Antibody designs against a KTSC domain-containing protein

The target was a KTSC domain-containing protein from Halobacteria, possibly a single domain of it.

Target sequence: MNREPVSSSNLSSVGYDQSNQILEIEFHGGRVYQYFDVPSRVHQALMNASSHGKYFHRNIKDNYNYNQIR

Starting antibody Fv, heavy and light chains: VH: EVQLVESGGGLVQPGGSLRLSCEASEIDFRFKTLNWVRQAPGKGLEWVSIILYDGDTDYADSVKGRFTISRDNSKNTMYLQMNSLRAEDTAVYYCARLDGYFAKLFWGQGTLVTVSS VL: QSVLTQPPSVSAAPGQKVTISCSGSSSNIEEASVSWYQQLPGTAPKLLIYDTSKRPSGIPDRFSGSKSGTSATLGITGLQTGDEADYYCGTIDIKTGLPVFGGGTKLTVL

Co-folded model of the target and the binder:
């Protein structure tokens, strides 16, 4: 999955697979997680938030099943 | 450099229908969120409808049940089916594409819809 | 009944500076990127500022944007008669994912 770099203290890059609704996040330090069943509205809101990390923590971290892939 | 072209506007009687189209020749719509935004004569911008890249849609309350947004990615085109038109729907209708992530909307030149007897 | 509040009009003389305010809430202005659009008479809106303070290619640096709390500001220095237009703020409400706009501000250059 291709990821776009983001300007954030916690997140390094973000990717989204719209066909499968998978949100992929690389954190600073190199860990990568996939979050499942993430609607495009949530991805759009994340990418338009002033703080990607604050939005992620409040709205994504504990609301979707995930798997660490790196 | 972004070229969005709206079409399908015109004069229609109250209760009538129109179908608006928005197409682009140089941008792939598959991965973009698309909007219709209208502007009544002498008034401000009013968001009408959105279709996101996973097919999710939403509508302003004033048009719910009457308007339907859709997209045909094979034609790189967005549509707005407008039914049961009212005089207050008279406006220039803009196609507006959310380009990238930083609240960047790019606008077409608009198509005029006039609802009048 | 715009979601974001702007003054209806502002005016200043050529060469002077003007600011245009845009008030919203925590879920839009405070927590999301803010954009500004210029609408010259008889034309479509054009992106002027994105990501709160960034200018697209071709927009001169006399246009600036900032925000503090739930309020955003467009600044215009060195006013020219060609700047006479309507100016709209906009953002994406992060709770709904939907675009929201201000009611617009008419700038008159006197």

The site covered a helical stretch of the target from S40 to N48, the loop after it, and helical Y55 and R58, with Y16, Q18 and Q21 alongside. Numbering ran sequentially along each chain, without an antibody scheme. All structures and outcomes were computed, so each statement about binding is a prediction and not a measurement. Each design was made from and compared with the reference, the best design so far, initially the starting antibody.

Design 1. The replacements were Y to W at heavy position 53 (CDR-H2) and G to S at light position 97 (CDR-L3). The tyrosine had packed against target Y16, Q18 and S40 and hydrogen-bonded to Q18, S40, H43 and Q44, while the glycine backbone bonded to target Q44. Predicted affinity was far lower, and no reliable pose emerged. Either larger side chain may have crowded the interface.

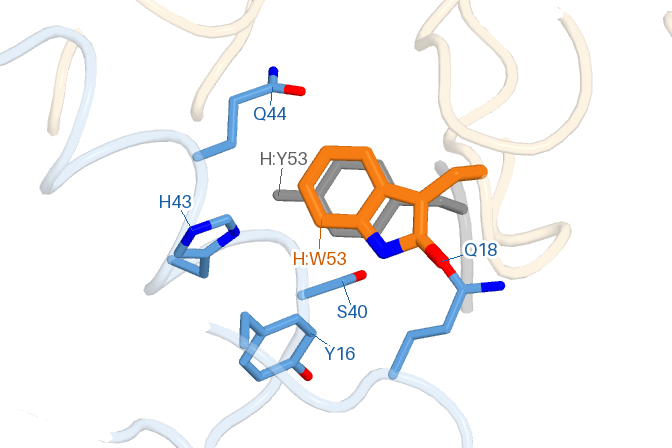
Heavy Y to W at position 53, with the old side chain gray, the new one orange, and target Y16, Q18, S40, H43 and Q44 blue. These views use one predicted model apiece and draw its polar contacts as dashes; only those that persist from model to model count as bonds in the text.

Design 2. The heavy chain received L to I at position 52 (CDR-H2) and F to L at position 102 (CDR-H3). L52 had rested against target S40, R41 and Q44, whereas F102 only grazed target M47 and N48. The design scored far below the reference and could not be placed with confidence. Isoleucine branches closer to the backbone and may have fitted poorly, though the effects were not separated.

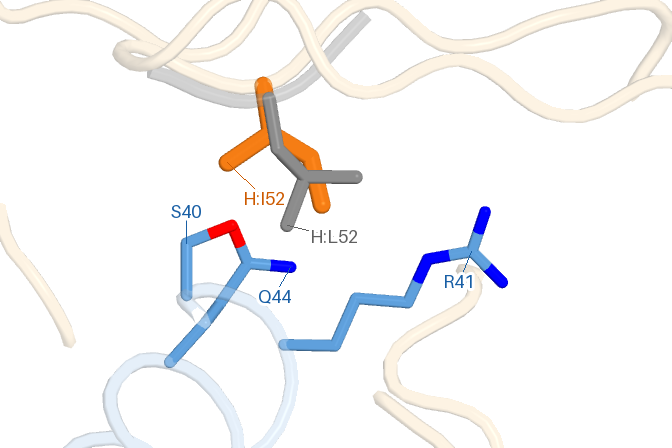
Heavy L to I at position 52, beside target S40, R41 and Q44.

Design 3. The lightly engaged ring near target M47 and N48 gained a hydroxyl through F to Y at heavy position 102. Predicted affinity was essentially unchanged, and the reference stayed. The tyrosine bonded to target N48 through its backbone, so the hydroxyl itself apparently added little.

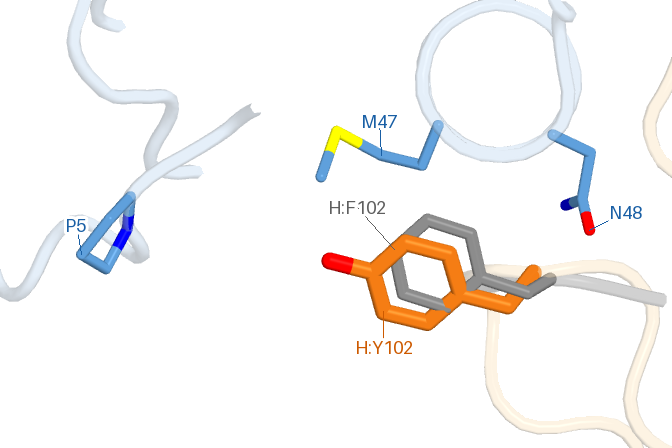
Heavy F to Y at position 102, near target P5, M47 and N48.

Design 4. Both replacements lay in heavy CDR-H1: R to Q at position 30 and T to N at position 33. The R30 backbone had bonded to target Q18, and T33 both packed against and hydrogen-bonded to target Q44. The pair was predicted to weaken binding greatly, leaving the pose uncertain. Glutamine could in principle keep a backbone bond, which made the lost threonine the likelier, though unproven, cause.

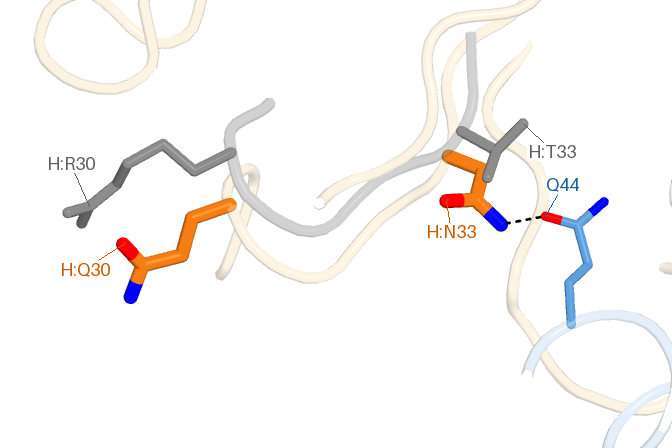
Heavy T to N at position 33 and R to Q at position 30, with target Q44.

Design 5. This heavy-chain design combined F to Q at position 31 with D to N at position 54. F31 had lain against target Q18, and D54 hydrogen-bonded to target Q21 and to both the side chain and backbone of S40. The result was computed to be highly unfavorable, with no dependable pose. Losing either the ring or the carboxylate, a strong hydrogen-bond acceptor, could have been responsible.

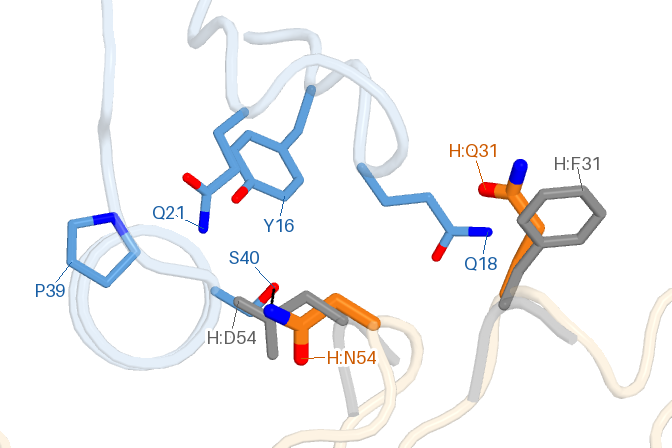
Heavy D to N at position 54 and F to Q at position 31, with target Y16, Q18, Q21, P39 and S40.

Design 6. D to L at heavy position 54 accompanied I to W at light position 94 (CDR-L3). The aspartate had bonded to target Q21 and S40, and the isoleucine packed against target Y55. Predicted affinity was much lower, and the model found no convincing placement. A leucine side chain cannot accept hydrogen bonds, and tryptophan may also have been too bulky.

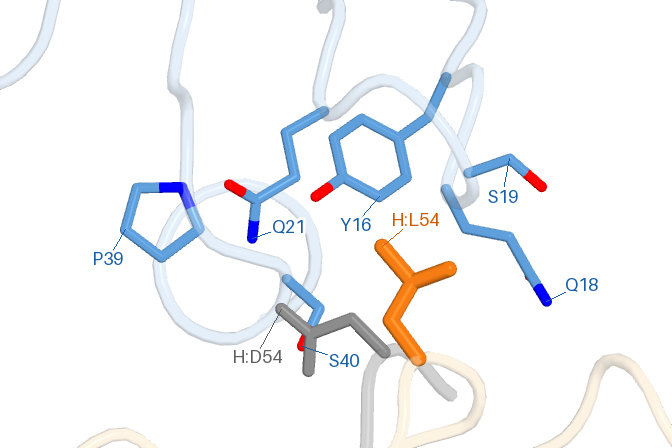
Heavy D to L at position 54, laid onto the earlier design's pose, near target Q18, Q21, P39 and S40.

Design 7. The sole replacement was L to F at heavy position 52, where leucine had contacted target S40, R41 and Q44. This design scored far above the reference and took its place. Phenylalanine touched the same residues, and the heavy D54 backbone gained a hydrogen bond to target S40. The broad, rigid ring probably covered this helical surface more fully and helped seat the loop.

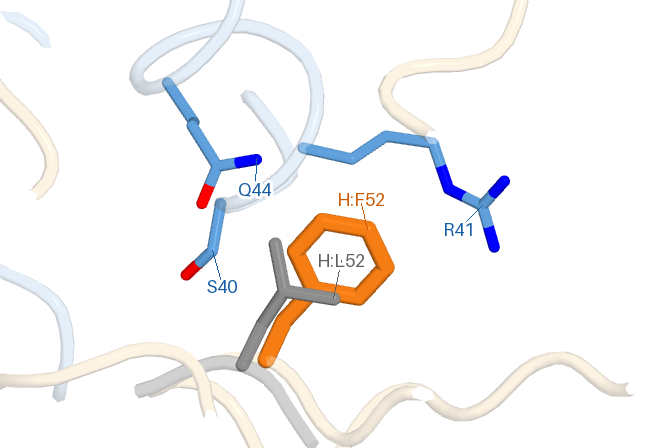
Heavy L to F at position 52, against target S40, R41 and Q44.

Design 8. With heavy F52 carried forward, the replacements were Y to D at heavy position 53 and I to F at light position 94. The tyrosine had spanned target Y16, Q18, S40, H43 and Q44, and the isoleucine met target Y55. Together they were predicted to weaken binding sharply, and no trustworthy pose remained. Aspartate probably lacked the tyrosine's reach and packing surface, although the light-chain ring may have contributed.

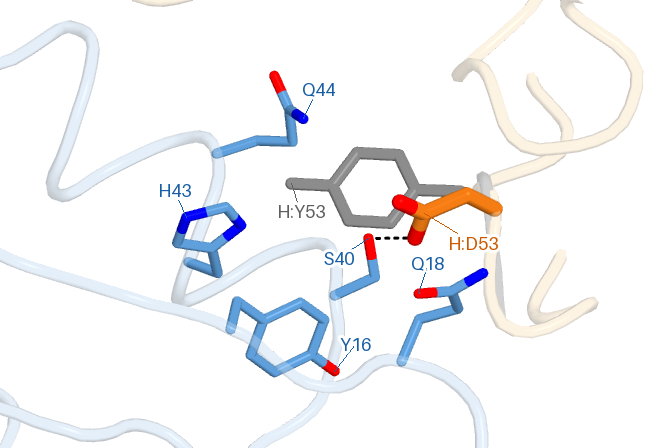
Heavy Y to D at position 53, among target Y16, Q18, S40, H43 and Q44.

Design 9. D to G at heavy position 56 was paired with I to V at light position 94. D56 had formed a salt bridge with target R41, and I94 leaned on target Y55. Predicted affinity was lower. Valine kept the Y55 contact, but glycine made no lasting contact. The heavy D58 salt bridge and light T96 backbone bond to target R41 also disappeared, as did the light A32 bond to target S50. D56 may have held the arginine in place for its other partners.

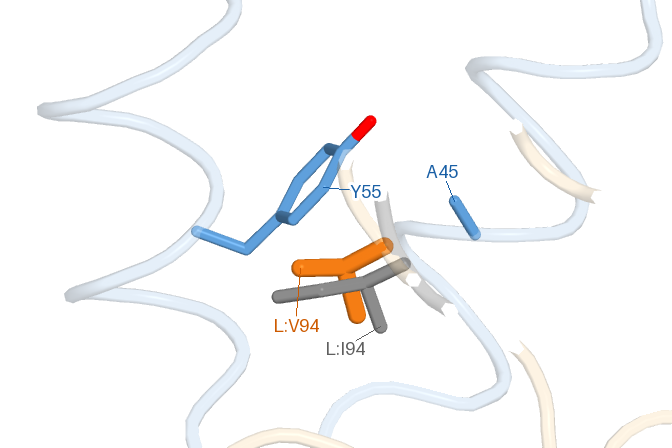
Light I to V at position 94, near target A45 and Y55.

Design 10. Heavy CDR-H2 received Y to H at position 53 and D to W at position 58. Y53 had made its broad set of contacts from target Y16 to Q44, and D58 paired with target R41. The combination was computed to be strongly unfavorable. Histidine kept only packing on target Q18, and tryptophan lay against R41 without a salt bridge. Light I92 gained packing on target Q44, but heavy T33 lost its hold there, and heavy R30 lost its bond to Q18. Packing apparently could not make up for the missing polar contacts.

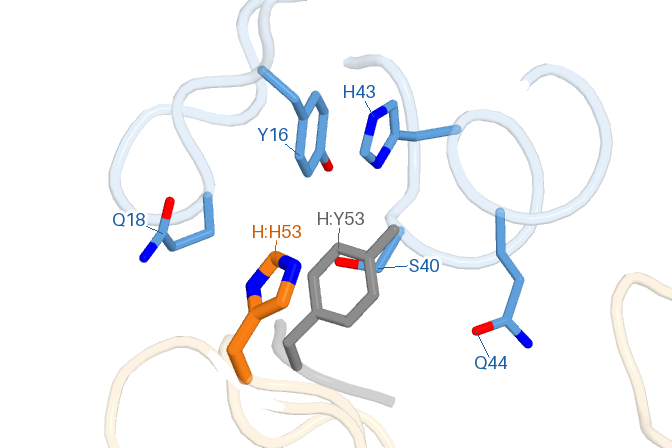
Heavy Y to H at position 53, with target Y16, Q18, S40, H43 and Q44.

Design 11. The heavy chain carried F to M at position 52 and A to L at position 103 (CDR-H3). F52 had covered target S40, R41 and Q44, and the A103 backbone bonded to target N48. This design scored well below the reference. Both new residues kept those contacts, but heavy T33 stopped packing on target Q44, and the heavy D54 backbone bond gained in design 7 vanished. Flexible methionine may have supported the loop less well than the ring, although leucine could have shared the cost.

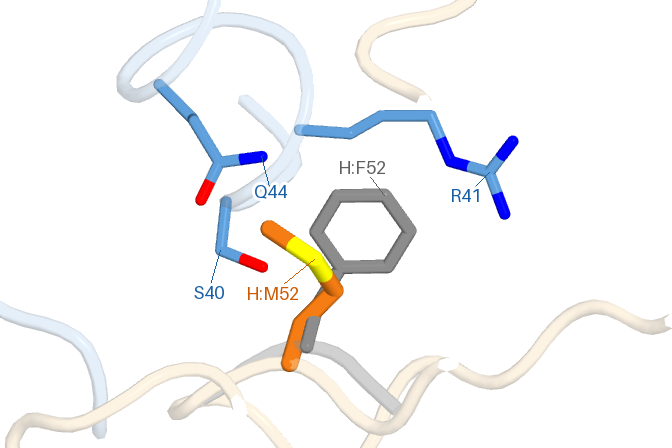
Heavy F to M at position 52, beside target S40, R41 and Q44.

Design 12. D to L at heavy position 56 changed only the aspartate that had bridged to target R41. It was predicted to weaken binding substantially. Leucine merely brushed target P39, and heavy D58 and light T96 again lost their bonds to R41. This isolated replacement supported the idea that D56 organized the contacts around the arginine.

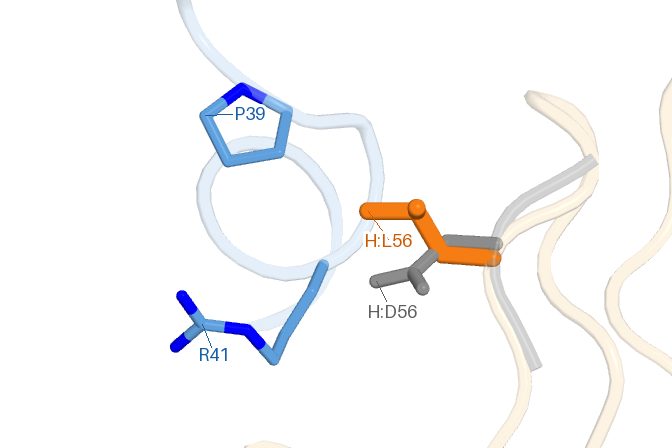
Heavy D to L at position 56, near target P39 and R41.

Design 13. The replacements were A to T at heavy position 103 and L to E at light position 98. The alanine backbone had bonded to target N48, and the leucine scarcely reached target R41. The design scored below the reference. Threonine added a side-chain bond to N48 and light I94 gained packing on target A45, but glutamate stayed marginal and heavy D58 lost its salt bridge to R41. The extra negative charge may have disturbed that pairing.

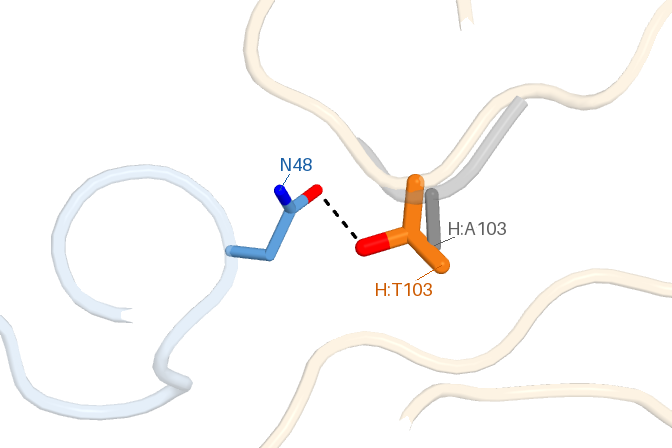
Heavy A to T at position 103, beside target N48.

Design 14. The light chain received S to V at position 33 (CDR-L1) and I to L at position 94. S33 had shared a backbone-to-backbone bond with target N48, and I94 packed only on target Y55. Predicted affinity was higher, and this became the reference. Valine kept the bond and added packing on N48, leucine reached target A45 and A49 as well as Y55, and heavy Y53 gained packing on target H43. Closer nonpolar fit was the likely reason, though neither replacement was tested alone.

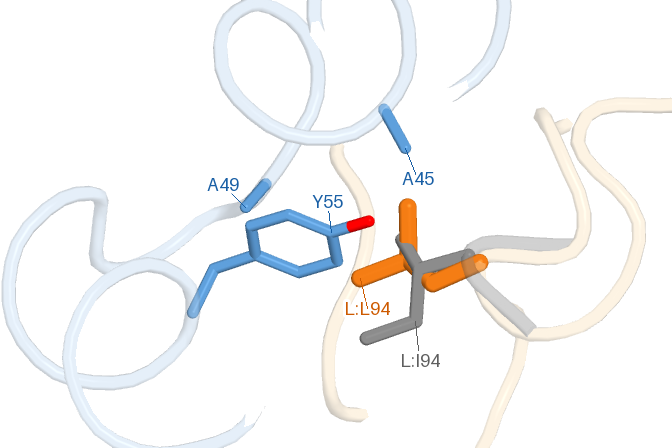
Light I to L at position 94, among target A45, A49 and Y55.

Design 15. With light V33 and L94 retained, heavy CDR-H3 received L to I at position 98 and F to G at position 102. L98 had packed on target Q44, while F102 had no persistent contact. The pair was computed to be favorable and was carried forward. Isoleucine kept the Q44 contact, the glycine backbone bonded to target N48, and heavy Y101 left target E4. A more flexible loop may have settled better, but design 3 gained the same bond without benefit, so the contacts did not fully explain the result.

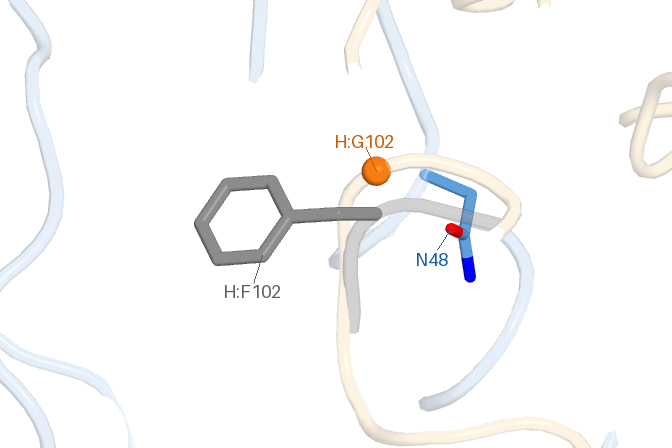
Heavy F to G at position 102, next to target N48.

Design 16. The replacement was F to Y at heavy position 31, whose ring had rested on target Q18. Predicted affinity stayed about level, and the reference was kept. Tyrosine packed in the same way, and its hydroxyl found no target partner.

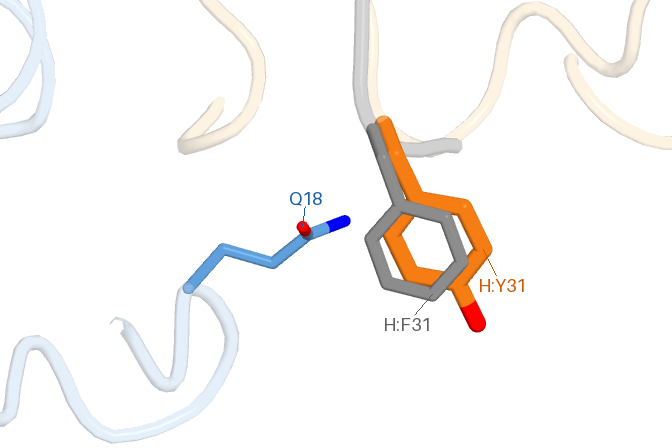
Heavy F to Y at position 31, against target Q18.

Design 15 was the best overall, with a confidently modeled interface and predicted affinity far higher than at the start. It carried heavy F52, I98 and G102 and light V33 and L94.

Final sequence: VH: EVQLVESGGGLVQPGGSLRLSCEASEIDFRFKTLNWVRQAPGKGLEWVSIIFYDGDTDYADSVKGRFTISRDNSKNTMYLQMNSLRAEDTAVYYCARIDGYGAKLFWGQGTLVTVSS VL: QSVLTQPPSVSAAPGQKVTISCSGSSSNIEEAVVSWYQQLPGTAPKLLIYDTSKRPSGIPDRFSGSKSGTSATLGITGLQTGDEADYYCGTIDLKTGLPVFGGGTKLTVL

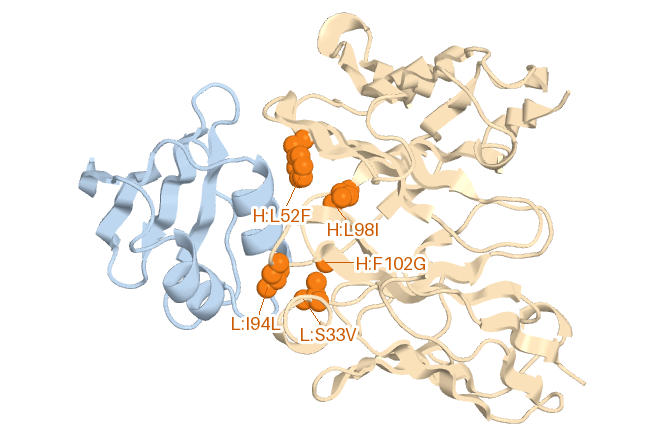
The final complex, with the target pale blue, the binder pale orange, and side chains that differ from the start as orange spheres.

The predictions favored an interface centered on target S40, R41, Q44 and N48, with heavy CDR-H2 carrying much of it. On the heavy chain, they favored phenylalanine at 52 against the helix, tyrosine at 53 for packing and hydrogen bonding, aspartate at 54 for target Q21 and S40, and aspartates at 56 and 58 for target R41. The preferences at 52 and 56 were the firmest, having been tested alone. Heavy T33 and I98 met target Q44, and either phenylalanine or tyrosine at heavy 31 suited target Q18.

Target N48 was held mainly by backbone bonds, and heavy 102 needed no ring. On the light chain, the predictions favored moderate aliphatic side chains, with V33 against target N48 and L94 against target A45, A49 and Y55, while E31, A32 and K67 bonded to target S50.

They argued against removing the acids around target R41. Less conclusively, since these replacements came in pairs, they also disfavored changing heavy T33, Y53 or D54, placing an aromatic ring at light 94, or adding an acid at light 98.